User: The target, a lysozyme inhibitor LprI family protein from Enterobacteriaceae, offers a mostly helical surface where acidic and basic side chains lie among hydrophobic ones. How can a nanobody satisfy both kinds of chemistry?

Target: MTSPPPDEEYRIADTKLNDIWKKLPFEKRKFLIPSQRKWIKKQAICNQDMQCLIDMTNKRIIELESENEK

Starting nanobody: QVQLVESGGGLVQAGDSLRVSCAGSGFTLSDYVLGWFRQAPGKEREFVASIGLYGAALYADSVRGRFTISRDNAESMMYLQMNSLKPEDTAVYYCAADSSLVGATVDEDDIDYWGQGTQVTVSS

Here is the predicted structure of the unmutated complex.
């Protein structure tokens, strides 16, 4: 079994993050906007390295899922 | 008034390069994920490339390695450098802006602003 190519894996992860973000209740999303903007800025550190972007995105998915459970 | 305006389209030969541009006015492009879509005659509009707020980029498989998306937030511009053009790249190219707060994904159904399009024609 093989993983998707790195650029396809990033697209899948980013799409999942987008879905989670859009499905958050409005009040939670509003509260999280500052941290989401900060997270987006940190992606510049990856300098287009697909694995770096994938890893950061997967970590953020977990963080947002945890916030939604509170 | 908010507007996106494409420019730089034209008629070129297969194998040529072309750069199309998208200018934003009436709003700050830096708050948007930006993208290019294209529509060939008789076909559905399709995704070409997108670029996140801080430079993460996504490309359709058909253009990867040939096209490069970029943005210049200070000038309110987005660009698509198209190299090694093929006849199947012939289409109207649209720029798009999406206020989603994610890496680089754009949803065609959730686009906040569309440009009016610029024609790119690639002859054999």
């Amino acid at each position: 079994m093989t993983s998707p190519p790195p650029d396809e894996e990033y697209r899948i992860a980013d799409t999942k993050l987008n879905d989670i973000w859009k499905k958050l209740p409005f009040e939670k999303r509003k509260f999280l906007i500052p941290s989401q903007r900060k997270w987006i800025k940190k992606q510049a550190i990856c300098n287009q390295d697909m694995q770096c972007l994938i890893d950061m995105t997967n970590k953020r998915i977990i963080e947002l899922e945890s916030e939604n459970e509170k | 008034q908010v507007q996106l305006v494409e420019s730089g389209g034209g008629l070129v030969q297969a194998g040529d390069s072309l750069r199309v541009s998208c200018a934003g006015s009436g709003f700050t492009l830096s708050d948007y994920v930006l993208g290019w879509f294209r529509q060939a005659p008789g076909k559905e509009r399709e995704f070409v490339a997108s670029i996140g707020l801080y430079g993460a980029a996504l490309y359709a498989d058909s253009v990867r390695g040939r096209f490069t998306i970029s943005r210049d937030n200070a000038e309110s511009m987005m660009y698509l450098q198209m190299n090694s053009l093929k006849p199947e790249d012939t289409a109207v190219y649209y720029c798009a802006a999406d206020s989603s707060l994610v890496g680089a994904t754009v949803d065609e159904d959730d686009i906040d602003y569309w440009g009016q399009g610029t024609q790119v024609t690639v002859s054999s």

Advisor: It has to cover greasy surface while giving polar groups partners to replace water. All structures and binding outcomes here are computed, not measured. Numbering runs sequentially along each chain, without an antibody scheme.

User: Every substitution is in the nanobody, and the template is the best design so far. Take Val102 to Ser, in CDR3, where valine touches the target's Leu17 and Asn18.

Advisor: This candidate outperforms the start in silico and becomes the template. Serine keeps only the Asn18 contact. A small polar group may suit that amide neighbor better.

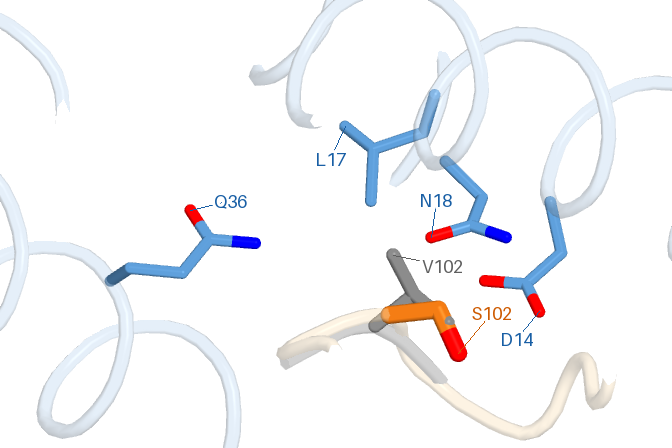
Val102 to Ser near target Asp14, Leu17, Asn18 and Gln36, with the old side chain gray, the new one orange and the target blue. The close-ups each come from a single predicted structure, whose polar contacts are dashed; the description keeps to bonds found in a majority of the models.

User: What about Thr105 to Asn? This CDR3 threonine touches target Asn18 and hydrogen-bonds to Asp14 through backbone and side chain.

Advisor: Predicted affinity is lower, so threonine stays. The candidate has no reliable modelled pose, but asparagine may be unable to reproduce the short hydroxyl's bonding geometry.

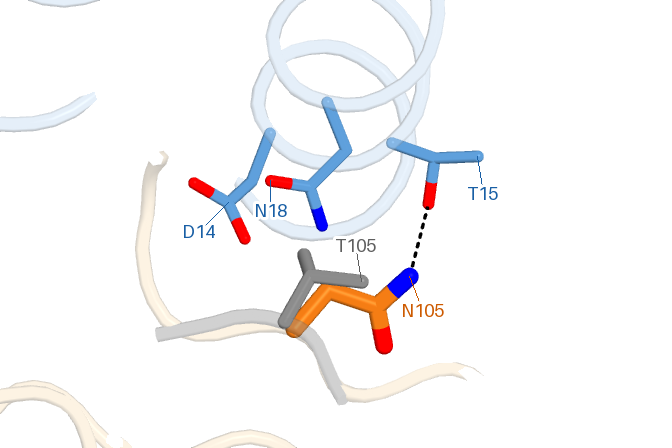
Thr105 to Asn with target Asp14, Thr15 and Asn18.

User: In CDR2, Leu53 grazes target Ile40, and Leu58 rests against Tyr10 and Arg11. What do Leu53 to Arg and Leu58 to Ile do together?

Advisor: Predicted affinity is far higher, and both enter the template. Their contact partners are unchanged, which leaves the gain unexplained. Branched isoleucine might fit more snugly, or arginine might suit an exposed position, but neither can be credited alone.

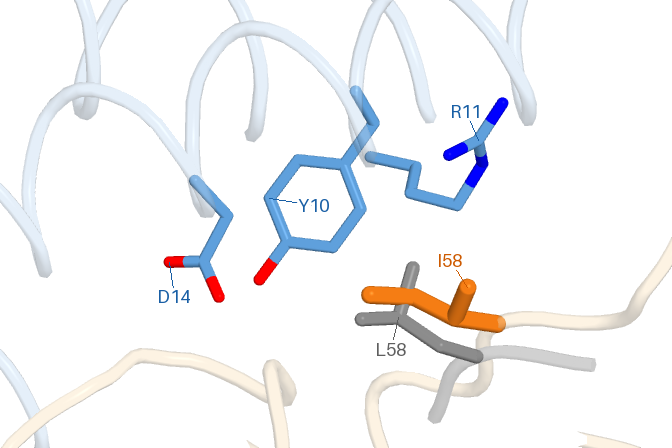
Leu58 to Ile with target Tyr10, Arg11 and Asp14.

User: Suppose Ala57 to Gln accompanies Thr105 to Asn. Ala57, in CDR2, has no lasting contact, while Thr105 now bonds to target Asp14 and the Thr15 backbone.

Advisor: The pair underperforms badly in silico. Gln57 finds no steady partner. Asn105 bonds to Thr15 and keeps the backbone bond to Asp14, but loses the side-chain one. That loss plausibly matters, since asparagine also does worse alone.

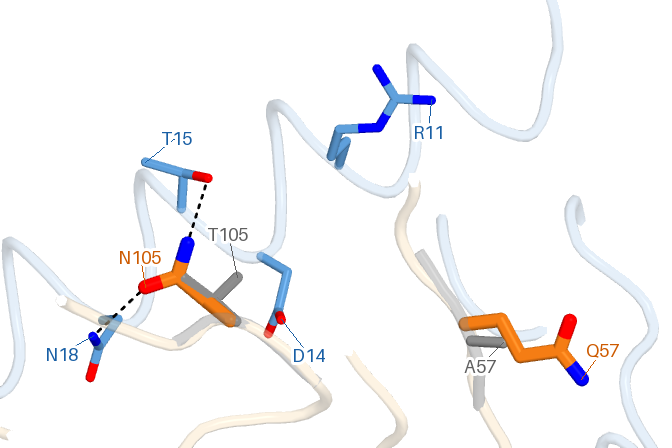
Thr105 to Asn and Ala57 to Gln with target Arg11, Asp14, Thr15 and Asn18.

User: And Gly103 to Leu with Asp110 to Glu, both in CDR3? The glycine backbone bonds to target Asp14, and Asp110 forms a salt bridge with Lys22.

Advisor: Predicted affinity falls sharply, and no dependable pose emerges. Glutamate preserves the charge, so leucine crowding the loop's approach to Asp14 is the likelier cause, though it isn't isolated.

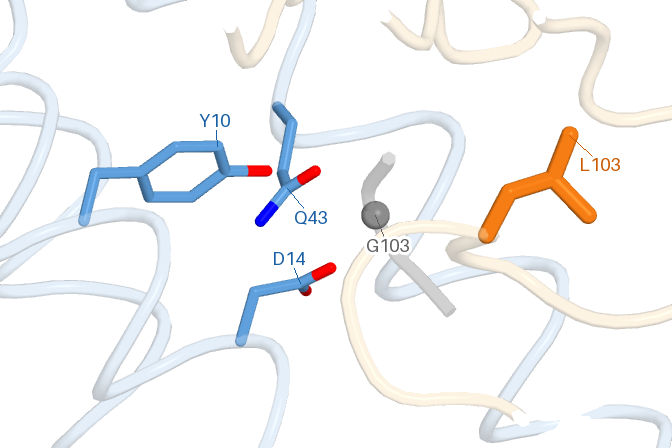
Gly103 to Leu, overlaid on the template's pose, with target Tyr10, Asp14 and Gln43.

User: Gly52, in CDR2, has no steady contact with the target. How does Gly52 to Thr fare?

Advisor: It underperforms in silico. Threonine only brushes target Tyr10, while the nanobody's Tyr54 loses Ile40 and Lys41, and its Ala56 trades Tyr10 for Gln48. New hydrogen bonds to target Asp7 and Asn18 apparently don't compensate for a shifted CDR2.

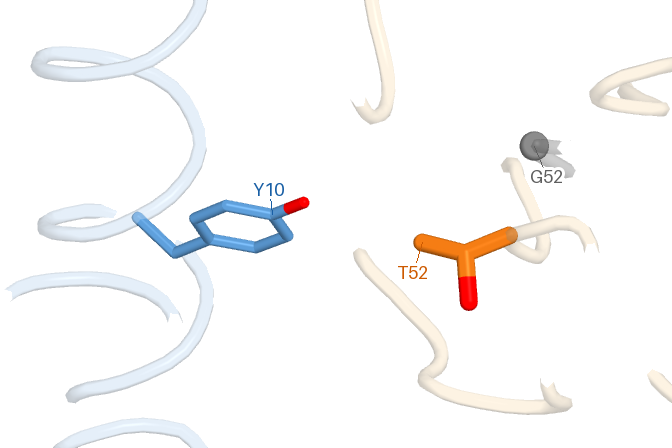
Gly52 to Thr with target Tyr10.

User: Consider Gly103 to Pro with Thr105 to Lys. Both original residues hydrogen-bond to target Asp14.

Advisor: Predicted affinity is much lower, with no trustworthy pose. Proline lacks the backbone NH that could donate to Asp14, and lysine removes the hydroxyl. Either could disrupt the loop's grip.

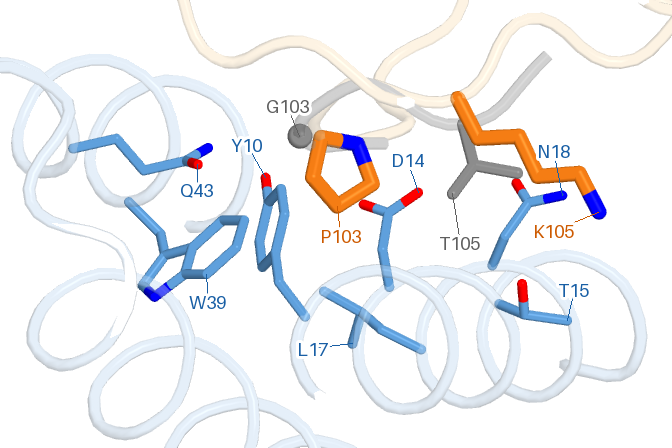
Gly103 to Pro and Thr105 to Lys with target Tyr10, Asp14, Thr15, Leu17, Asn18, Trp39 and Gln43.

User: What happens with Arg53 to Tyr and Asp107 to Phe? Arg53 skims target Ile40, and Asp107, in CDR3, pairs with Lys22.

Advisor: This candidate underperforms by a wide margin in silico, and its placement is uncertain. Phenylalanine cannot form the salt bridge, which may hurt, but losing the arginine could contribute too.

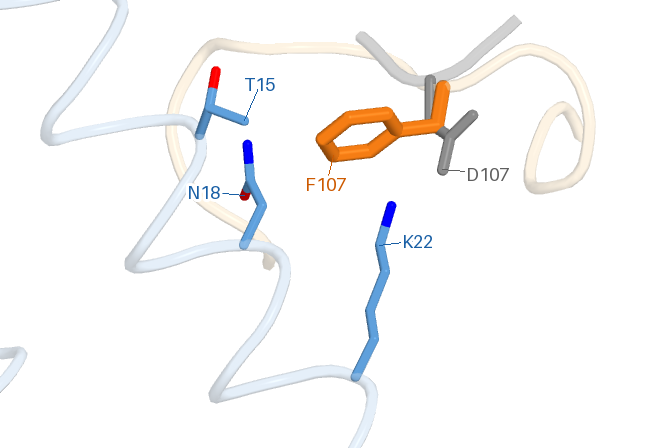
Asp107 to Phe with target Thr15, Asn18 and Lys22.

User: Leu101, in CDR3, nestles among target Trp21, Ile33, Gln36, Arg37 and Ile40, its backbone bonding to Gln36. What about Leu101 to Ile plus Gly103 to Ile, at the backbone link to Asp14?

Advisor: There is a large drop in predicted affinity and no credible pose. Branching close to the backbone might spoil the fit at 101, but bulk at 103 could be enough by itself.

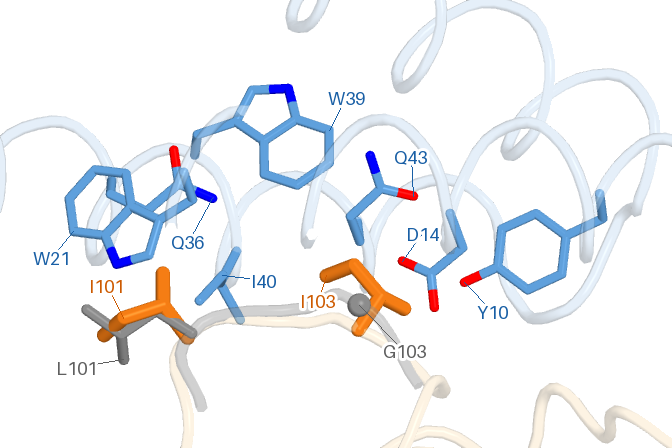
Leu101 to Ile and Gly103 to Ile with target Tyr10, Asp14, Trp21, Gln36, Trp39, Ile40 and Gln43.

User: Neither Asp98 nor Asp109, in CDR3, holds a steady contact. How do Asp98 to Ser and Asp109 to Glu compare?

Advisor: Together they outperform the template in silico and are carried forward. Ser98 remains without a partner, while Glu109 forms a salt bridge with target Lys22. Its extra methylene probably supplies the reach, although removing the charge at 98 may also help.

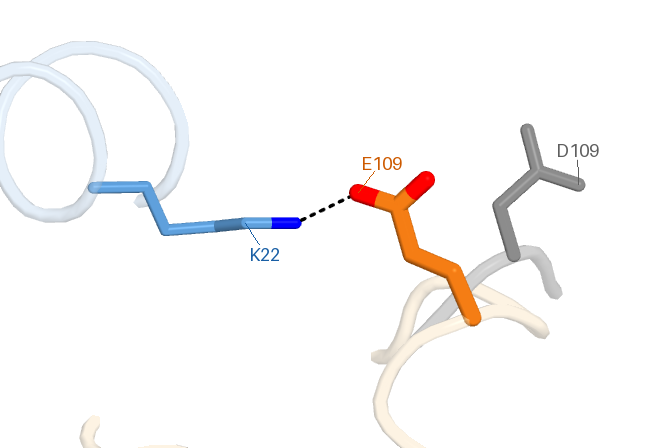
Asp109 to Glu with target Lys22.

User: Now take Tyr54 to Trp with Gly103 to Ala. Tyr54 lies across target Ile40, Lys41 and Ala44, with a backbone bond to Gln48, and Gly103 bonds to Asp14.

Advisor: Predicted affinity is far lower. Tryptophan keeps Ala44 and bonds to the Ile40 backbone, but gives up the other tyrosine contacts. Ala103 loses its bond and hardly reaches Asp14. Even a methyl may be too much there, though both positions suffer.

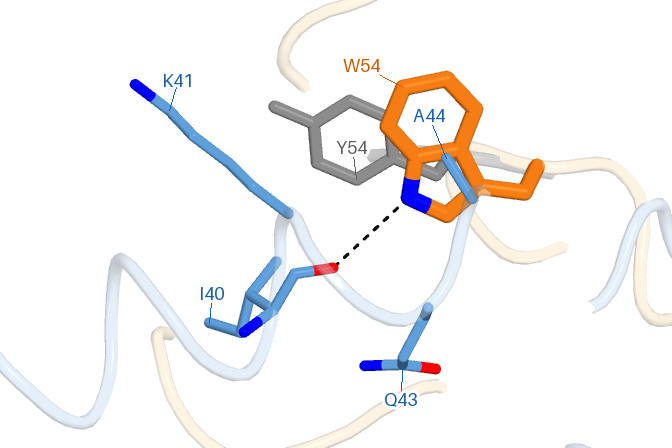
Tyr54 to Trp with target Ile40, Lys41, Gln43 and Ala44.

User: What of Ala104 to Gly and Asp110 to Lys? The Ala104 backbone bonds to target Asp14, and Asp110 pairs with Lys22.

Advisor: The candidate underperforms in silico. Gly104 keeps its bond and adds one to target Tyr10, but Lys110 puts positive charge beside Lys22. The nanobody's Asp61 also loses its salt bridge to Arg11. Repulsion is a plausible cause, as is a floppier loop.

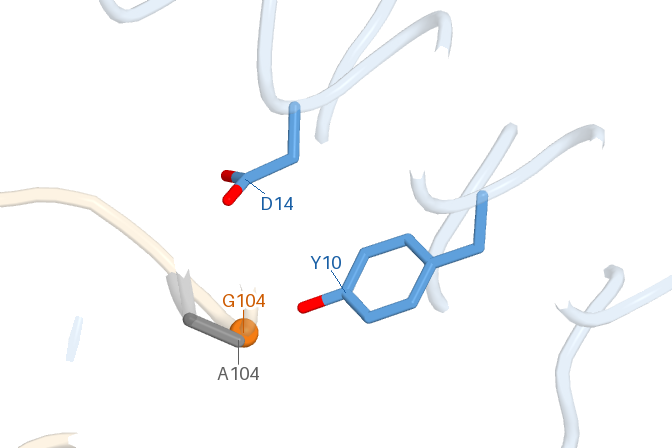
Ala104 to Gly with target Tyr10 and Asp14.

User: In CDR2, Ala56 touches target Tyr10 and bonds through its backbone to Gln48, as Tyr59 does to Arg11. How do Ala56 to Asn and Tyr59 to Trp fare?

Advisor: Predicted affinity is about level, so the template stands. Asn56 bonds to Tyr10 and Gln43 and reaches Leu53, all on the target, while Trp59 only grazes Arg11. These gains may be offset by the lost backbone bonds.

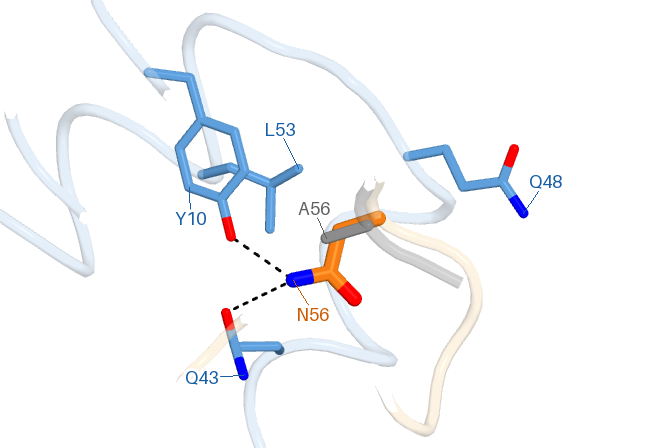
Ala56 to Asn with target Tyr10, Gln43, Gln48 and Leu53.

User: And Ser102 to Phe with Asp110 to Asn? Serine touches target Asn18, and aspartate bridges to Lys22.

Advisor: The pair underperforms heavily in silico. Phe102 still meets Asn18, but neutral Asn110 makes only faint contact with Lys22. Farther away, the bonds to target Gln48 and the salt bridge to Arg11 vanish, while new contacts form at Asp7 and Glu8. The bulky ring may shift the pose, compounding the lost charge.

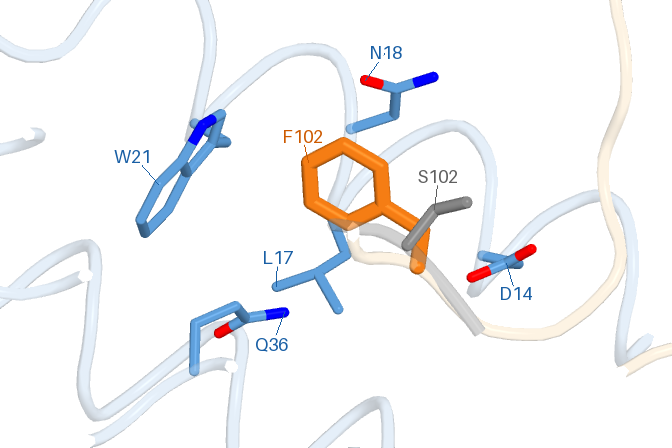
Ser102 to Phe with target Asp14, Leu17, Asn18, Trp21 and Gln36.

User: What does Ser102 to Val do alone, at that same contact with Asn18?

Advisor: Predicted affinity is lower, so serine stays. Valine still touches Asn18, but the nanobody's Ala56 and Asp61 lose their bonds to Gln48 and Arg11. With serine ahead in both backgrounds, a small polar residue appears to seat the loop better.

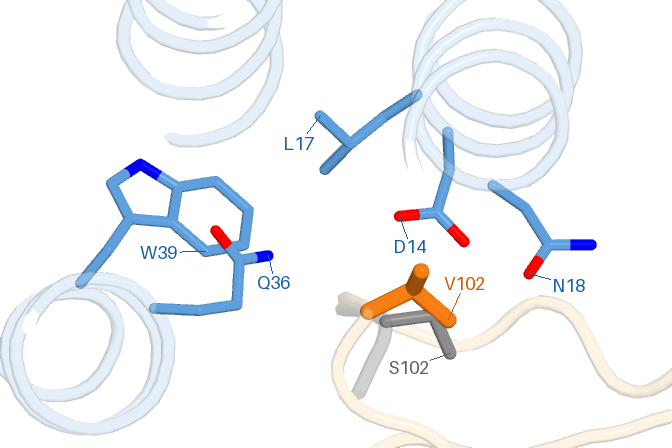
Ser102 to Val with target Asp14, Leu17, Asn18, Gln36 and Trp39.

User: Ala57 only brushes target Tyr10 in this template. What about Ala57 to Trp?

Advisor: The two are roughly tied in silico, and alanine is retained. Tryptophan leans against target Asp7 and Met50, while the nanobody's Tyr54 and Ala56 lose their backbone bonds to Gln48. The changes may simply cancel.

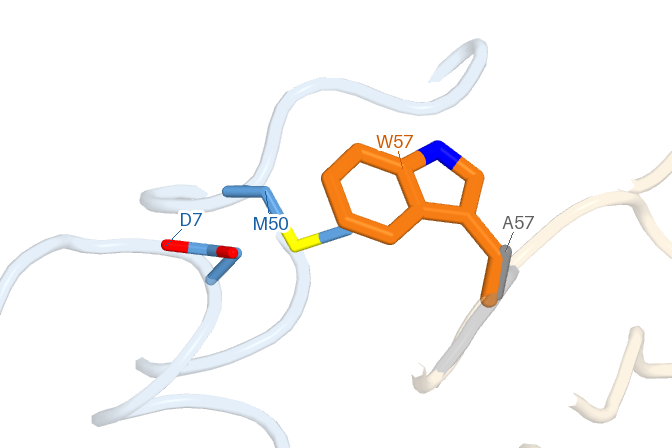
Ala57 to Trp with target Asp7 and Met50.

User: Which design comes out best overall?

Advisor: The one carrying Leu53 to Arg, Leu58 to Ile, Asp98 to Ser, Val102 to Ser and Asp109 to Glu. It far outperforms the start in silico, with a confidently predicted interface.

Its sequence: QVQLVESGGGLVQAGDSLRVSCAGSGFTLSDYVLGWFRQAPGKEREFVASIGRYGAAIYADSVRGRFTISRDNAESMMYLQMNSLKPEDTAVYYCAASSSLSGATVDEEDIDYWGQGTQVTVSS

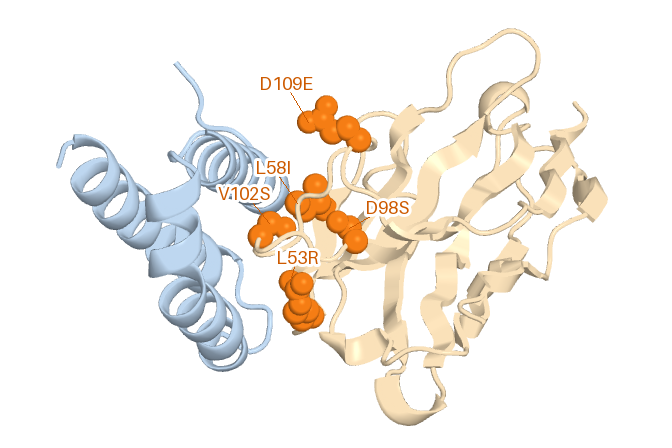
The whole final complex, with the target pale blue, the nanobody pale orange and side chains that differ from the start as orange spheres.

User: So what does this target want from a binder?

Advisor: The predictions favor a compact CDR3 that presents the backbone of Gly103, Ala104 and Thr105, plus the threonine hydroxyl, to target Asp14. Beside it, Leu101 covers the hydrophobic patch around target Trp21, Ile33 and Ile40, and small, polar Ser102 meets Asn18. Acidic side chains at binder positions 107, 109 and 110 surround target Lys22.

In CDR2, they favor aromatic Tyr54 over target Ile40, Lys41 and Ala44, and the combination of Arg53 with Ile58, which lies against Tyr10 and Arg11. Framework residues Asp61 and Arg64 pair with target Arg11 and Asp7.

They argue against threonine at binder position 52, larger hydrophobic residues at 102 and asparagine at 105. Any side chain at 103 and lost negative charge near target Lys22 also look unfavorable, though that evidence comes only from paired substitutions. Extra contacts from positions 56 and 57 bring no predicted gain in candidates that give up backbone hydrogen bonds.